# Side-chain replacements in a nanobody against a Roadblock/LC7 protein

The target is a Roadblock/LC7 family protein from Catenulispora, and the binder is a nanobody, numbered sequentially along its chain.

Target sequence: MSLSAAFESPGVIGAALVDAVTGLAYRASGDFSAVGEAHETAELTTLIAEGLHEAGAAGELESVVVTTSGLHEIVHAVPGRAPLNSVVLVLALERERANLALAVRETASLAESILT

Starting nanobody: EVQLAESGGGLVEPGGSLRLSCAASGRTSNLGPMGWGRQAPGKQRELVATISSDGSTKYVDSVKGRFTISRDNAKNTVYLQMNSLKPEDTAVYYCNAEWYGDDKDLYLSWGQGTQVTVSS

This is the structural model for those sequences.
């Protein structure tokens, strides 16, 4: 498992691979404060997934993009492998340096390969 | 790299107690939080208790008041005192530890697990 590829995308300042059930970070790199605490990220993702399901959304939650005045945060589901719980890949990007559309695609691509 | 070794699991009657231990070895100079998770048959692994290096603790609601996590930083060992055990506590219990590598990345280690069986 390597997070180095995440930092090839412009603006990325932090990355983490987080167990969505326990909230523990399997790995984190860069500015950890920018990606938040792993526990809080897992709780937020779970809350969003539950809310969308209750609202009748089709399919499973794949990704979340959160934009604040200073940052984009991208959370993307990672295909699980037994015995691992569900996993999310979390990236934090500086808004001024990021190409958000590109970063979303690259995060999805990385999520598909990170556990292989 | 940090290796974790659990001990103290076993078979116990409901209402009984067990004390789990987990010793960390290897690159222990940069250990962060340590803790315990558990996995019951057919279920996902869940966090049970966590203790930070400063002694701050967190517990999952189902074990509050019954389980106590503690740590001995000098021995790099974490303990889980499990009291008032119930059949639903039956699981493999895994120790975990966060640690920082030379690259300043955060890593997570898990132990091999120790079986706890609460038989009614």

The site centers on the target's strand from Tyr26 to Ser29 and the preceding loop, which carries Thr22, Leu24 and Ala25. Helical Phe32 and His39 and a loop around Pro83 also belong to it.

All structures and binding changes here come from computation, not laboratory measurement. Each design makes replacements in the nanobody and is compared with the reference, the best design up to that point.

## Tyr107 to Asp and Leu108 to Met

The predicted effect of these CDR3 replacements on binding is unfavorable. They exchange an aromatic ring for a charge and a branched chain for a flexible one. Neither this design nor the starting nanobody docks reliably, so contacts offer no explanation.

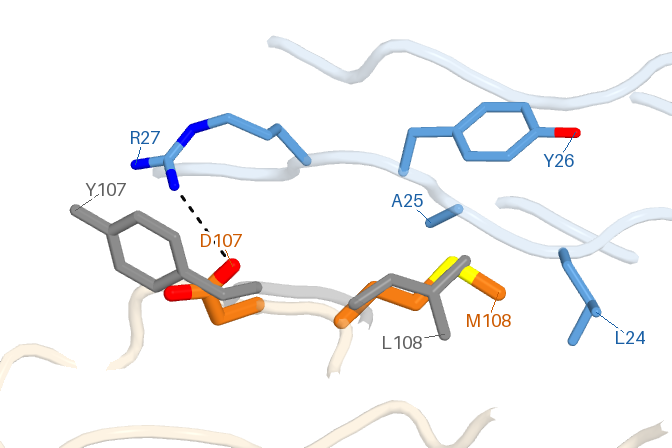
Tyr107 to Asp and Leu108 to Met near target Leu24 to Arg27, with old side chains gray, new ones orange and target residues blue. Here and below, any dashes link polar atoms that lie close in one sampled model; the text goes by what most predictions agree on, which may be fewer bonds.

## Asn96 to Val

Asn96 to Val is predicted to make a much stronger binder. A well-defined complex appears, with Val96, at the base of CDR3, against the target's Leu24. A small hydrocarbon plausibly suits this leucine better than an amide, which must shed water to be buried. This design becomes the reference.

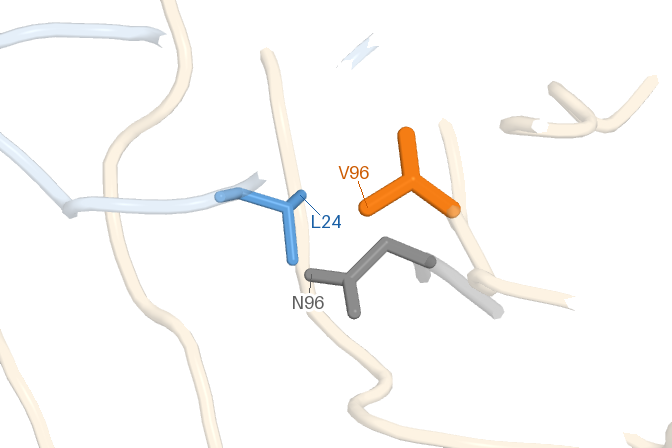
Asn96 to Val beside target Leu24.

## Asp105 to Ser and Leu106 to Glu

Modelled engagement with the target fades sharply, leaving no reliable binding position. In the reference CDR3, Asp105 forms a salt bridge with the target's Arg27 and a hydrogen bond to Ser29, while Leu106 lies against target Ala28 and pairs with its backbone. Losing the charge at one position or introducing it at the other could be responsible.

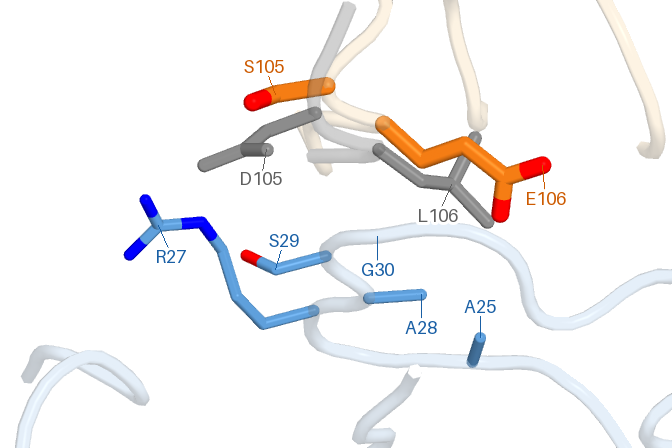
Asp105 to Ser and Leu106 to Glu near target Arg27, Ala28 and Ser29.

## Glu98 to Gln and Tyr100 to Ile

Per the model, this CDR3 pair probably boosts affinity. Gln98 keeps glutamate's hydrogen bond to the target's Ala25 backbone, though not its packing on Leu24 and Ala25. Neither residue at 100 makes steady contact. Elsewhere, framework Gln44 reaches target Arg81, while Leu47 leaves target Thr22 and Tyr107 loses a hydrogen bond to target Arg27. These mixed changes do not explain the gain. Both replacements enter the reference.

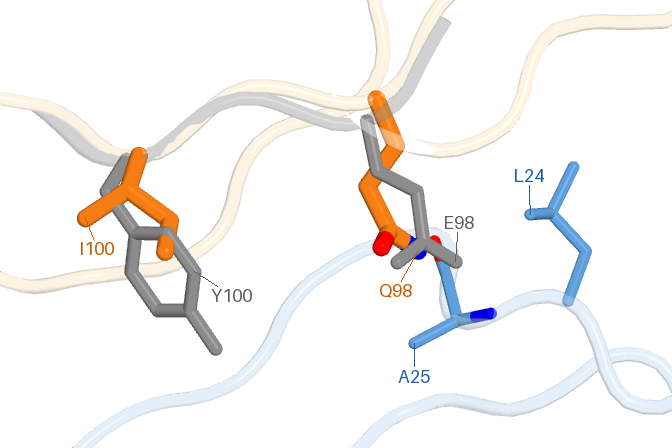
Glu98 to Gln and Tyr100 to Ile, with target Leu24 and Ala25.

## Pro33 to Trp and Leu106 to Tyr

The computed effect on binding is strongly unfavorable, and the nanobody docks differently. In CDR1, Pro33 rests on the target's Leu24, whereas tryptophan meets Phe32. Tyr106 keeps the backbone bond to target Ala28 but trades leucine's packing against Ala25, Ala28 and Phe32 for Ser29. Either ring may be too bulky for the original fit.

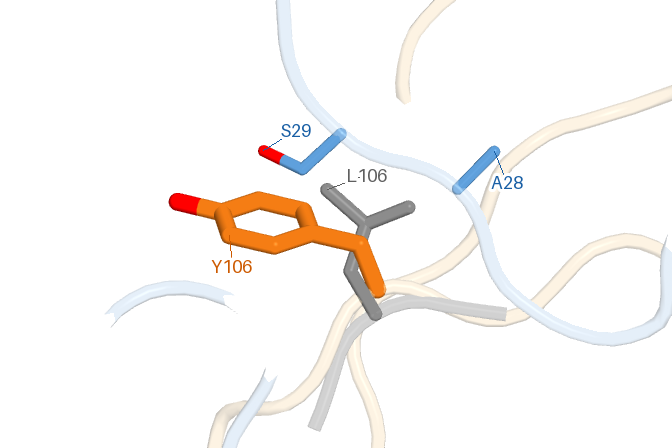
Leu106 to Tyr beside target Ala28 and Ser29.

## Asp105 to Tyr

Asp105 to Tyr is expected to give a far weaker binder, with no dependable docking. Tyrosine cannot reproduce the salt bridge to the target's Arg27, and its ring is much larger than the carboxylate that bonds to Ser29. This lone replacement suggests that aspartate's charge, compactness or both are important.

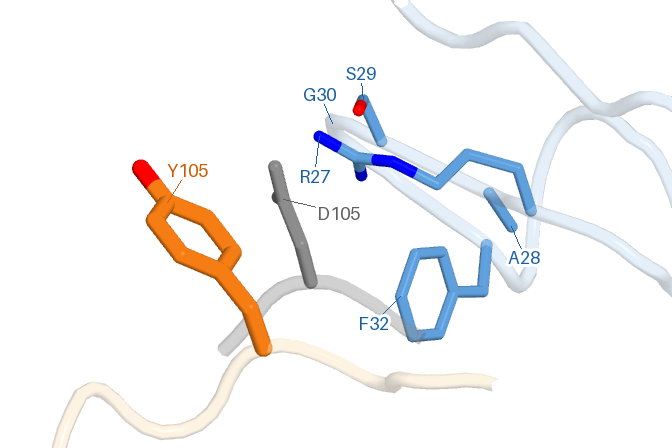
Asp105 to Tyr near target Arg27, Ser29 and Phe32.

## Ser52 to His, Asp105 to Leu and Leu108 to Tyr

Predicted engagement falls steeply, and no clear complex forms. Ser52, in CDR2, has no steady contact to lose. Leu105, however, cannot pair with the target's Arg27, and Tyr108 enlarges a residue that packs against target Leu24 and Tyr26 and bonds to the latter's backbone. The effects cannot be separated.

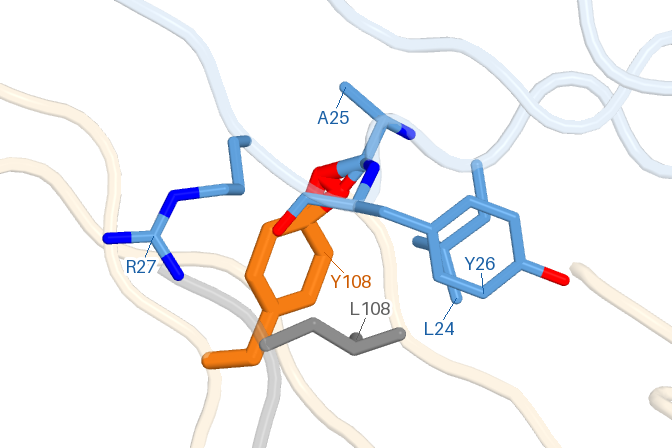
Leu108 to Tyr near target Leu24 and Tyr26.

## Thr50 to Ser, Asp105 to Gly and Leu106 to Glu

The model indicates much lower affinity, with the nanobody repositioned. In CDR2, Thr50 covers the target's Thr22 and Leu24, while serine meets Phe32 instead. Gly105 makes no lasting contact, and Glu106 lies against target Ser29 without the backbone bond to Ala28. Several anchors disappear together, which may account for the shift.

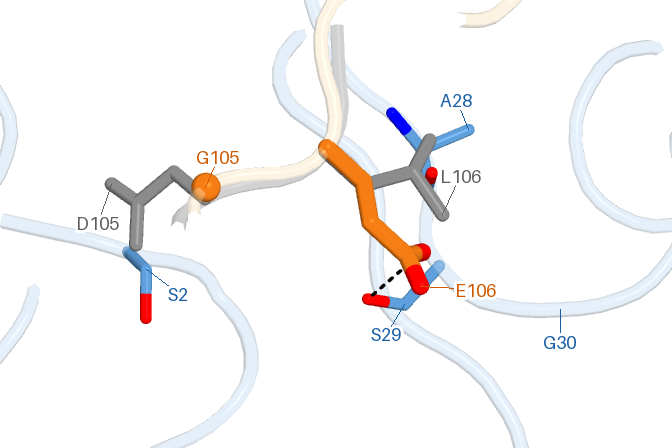
Asp105 to Gly and Leu106 to Glu near target Ala28, Ser29 and Gly30.

## Val96 to Met

Val96 to Met has an unfavorable predicted effect. Methionine packs against the target's Leu24, which valine only grazes in the current reference. Leu47 and Leu106 gain contacts with target Thr22 and Arg27, respectively, while Thr50 loses Thr22 and Gln44 loses target Arg81. The contacts leave the decline unexplained, but reaching Leu24 more fully is evidently not enough.

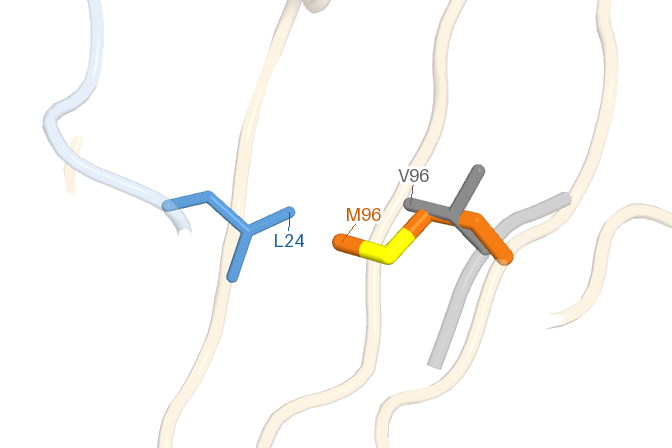
Val96 to Met beside target Leu24.

## Pro33 to Ala, Lys58 to His and Leu108 to Val

This combination is modelled as a stronger binder. Ala33 only brushes the target's Leu24. His58, in CDR2, stays on target Thr22 but gives up lysine's salt bridge to Glu43. Val108 keeps target Tyr26, losing its backbone bond and the contact with Leu24.

Meanwhile Leu47, Val96 and Leu106 settle against target Thr22, Leu24 and Arg27, respectively, and Gln44 leaves target Arg81. Shorter side chains may let their neighbors seat more closely, though no single replacement can be credited. All three enter the reference.

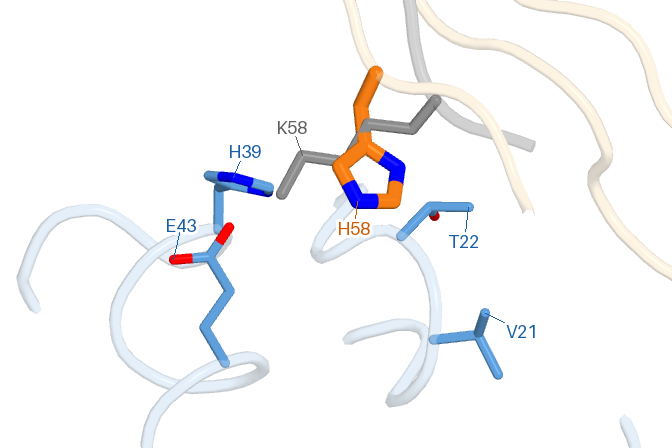
Lys58 to His near target Thr22, His39 and Glu43.

## Val96 to Leu, Asp105 to Phe and Leu106 to Met

Computed engagement weakens greatly, and docking becomes uncertain. All three new residues are hydrophobic, but Phe105 forfeits the charge that complements the target's Arg27. The others reshape side chains already fitted to the target, Val96 against Leu24 and Leu106 against Ala25, Arg27, Ala28 and Phe32.

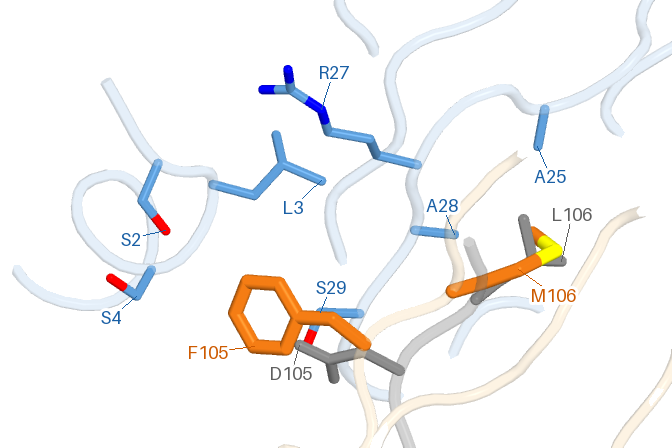
Asp105 to Phe and Leu106 to Met near target Ala25, Arg27, Ala28 and Ser29.

## Thr50 to Lys, Ile100 to Leu and Leu106 to Ile

Per the model, affinity probably drops sharply, with no settled complex. Lysine puts a long, charged chain where threonine meets the target's Thr22 and Leu24. The other replacements move a branch point in residues that both touch target Phe32 in this reference. Either charge or shape could be the cause.

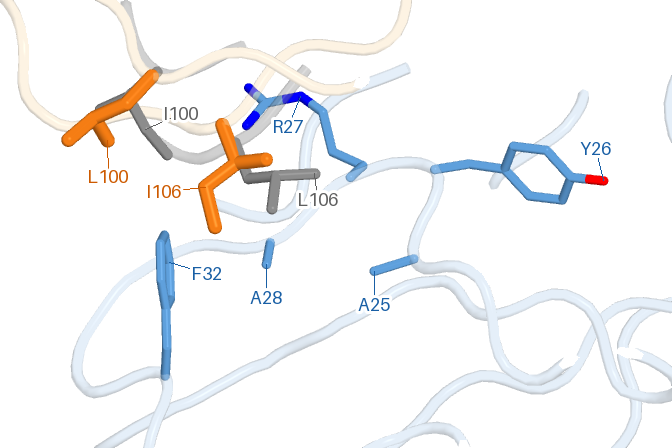
Ile100 to Leu and Leu106 to Ile near target Ala25, Ala28 and Phe32.

## Asp105 to Thr and Tyr107 to Phe

The predicted effect is strongly unfavorable. Phe107 lies against the target's Arg27 as tyrosine does. Thr105 only skims target Arg27, Ala28, Ser29 and Phe32, making neither of aspartate's polar bonds. Their loss is the likelier cause, suggesting that small size alone is insufficient at 105.

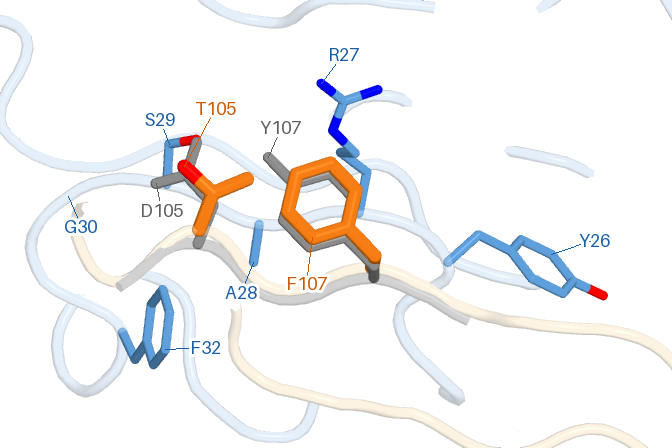
Asp105 to Thr and Tyr107 to Phe near target Arg27, Ser29 and Phe32.

## Val108 to Trp

Val108 to Trp is predicted to bind far more weakly and finds no reliable position. Valine sits against the target's Tyr26, as leucine did earlier. The broad, rigid indole probably cannot fit the space available to those aliphatic chains.

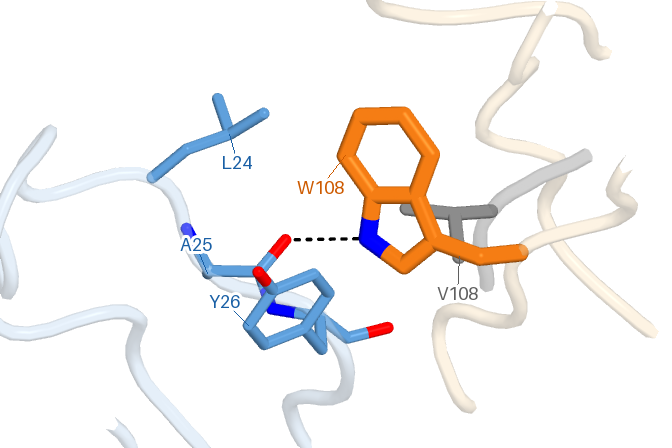
Val108 to Trp near target Leu24, Ala25 and Tyr26.

## Asp105 to Glu, Tyr107 to Leu and Val108 to Ile

Modelled engagement declines markedly. Glu105 preserves the salt bridge to the target's Arg27 but loses Ser29. Leu107 and Ile108 still meet target Arg27 and Tyr26, respectively, while Ile100 loses target Phe32. Aspartate's shorter reach may matter alongside its charge, although the accompanying replacements could contribute.

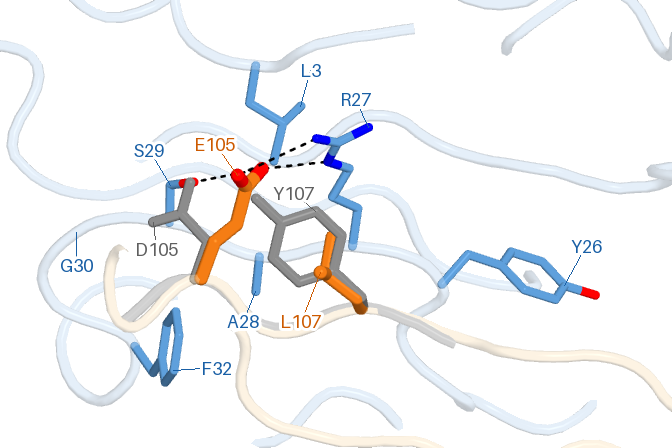
Asp105 to Glu and Tyr107 to Leu near target Arg27 and Ser29.

## His58 to Ser and Tyr107 to Phe

The model suggests lower affinity for this pair. Ser58 makes only glancing contact with the target's Thr22 and His39, whereas histidine packs against Thr22. Phe107 stays on target Arg27, and Val108 gains a backbone bond to target Tyr26. Thinner packing at 58 may explain the decline, but the missing tyrosine hydroxyl cannot be excluded.

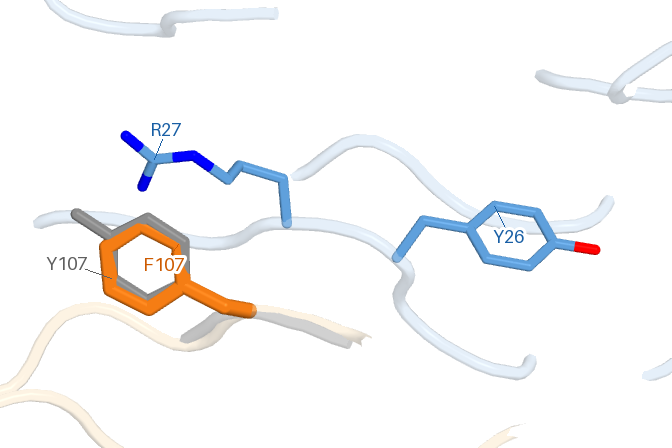
Tyr107 to Phe beside target Tyr26 and Arg27.

## Val96 to Phe, Leu106 to Phe and Tyr107 to Asp

The expected effect on binding is severely unfavorable, with no convincing docked arrangement. The new rings may crowd the target's Leu24 and the surface around Ala28. Asp107 could in principle attract target Arg27, but it removes the ring that lies against that residue.

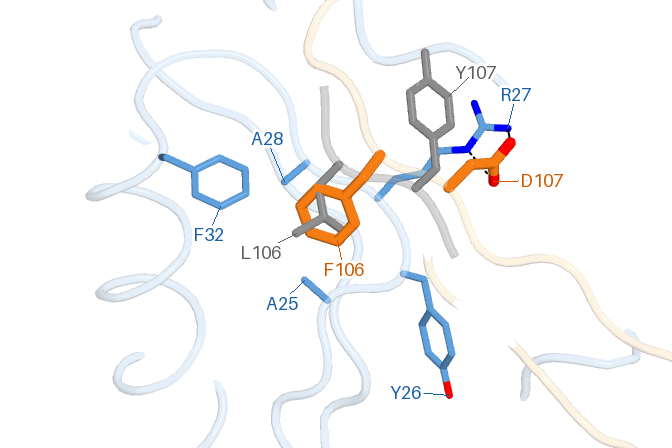
Leu106 to Phe and Tyr107 to Asp near target Arg27, Ala28 and Phe32.

## Gln98 to Asn

Gln98 to Asn is computed to be a much weaker binder, docked differently. Glutamine touches the target's Leu24 and bonds to the Ala25 backbone. Asparagine, one methylene shorter, bonds to the Leu24 backbone instead and packs against Leu24 and Tyr26. Since glutamate also reaches Ala25, length appears important here.

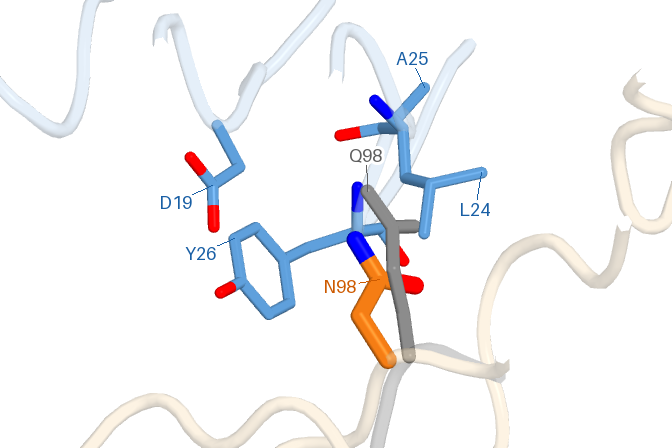
Gln98 to Asn near target Leu24, Ala25 and Tyr26.

## What the target favors

The best design carries Ala33, His58, Val96, Gln98, Ile100 and Val108. Its predicted binding is far better than that of the start, with a confidently modelled interface.

Final nanobody: EVQLAESGGGLVEPGGSLRLSCAASGRTSNLGAMGWGRQAPGKQRELVATISSDGSTHYVDSVKGRFTISRDNAKNTVYLQMNSLKPEDTAVYYCVAQWIGDDKDLYVSWGQGTQVTVSS

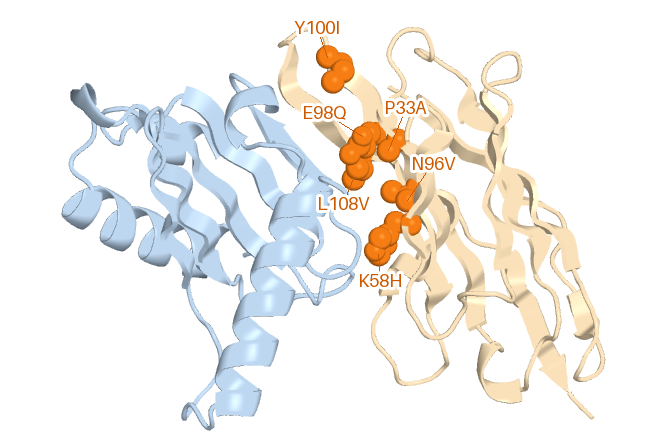
The final complex, with the target pale blue, the nanobody pale orange and side chains that differ from the start as orange spheres.

The predictions favor a CDR3 that follows the target's strand. Aspartate at 105 engages both Arg27 and Ser29, and every design replacing it fares much worse. Leucine at 106 pairs with the target's Ala28 backbone and shares Phe32 with Ile100, although it is never varied alone. Tyr107 covers target Arg27, and a modest aliphatic residue at 108 meets target Tyr26.

At the target's loop, the predictions favor compact valine at 96 against Leu24, glutamine's reach at 98 to the Ala25 backbone, and Thr50 and His58 against Thr22. The nanobody framework extends the interface: Leu47 touches the loop, Trp110 meets target Tyr26, and Gln44 and Arg45 meet target Asn85 and Pro83, respectively.

The clearest changes to avoid are a polar amide or longer methionine at 96, a shorter chain at 98, loss of aspartate at 105 and a bulky ring at 108. Overall, the predictions favor closely fitted side chains over added bulk.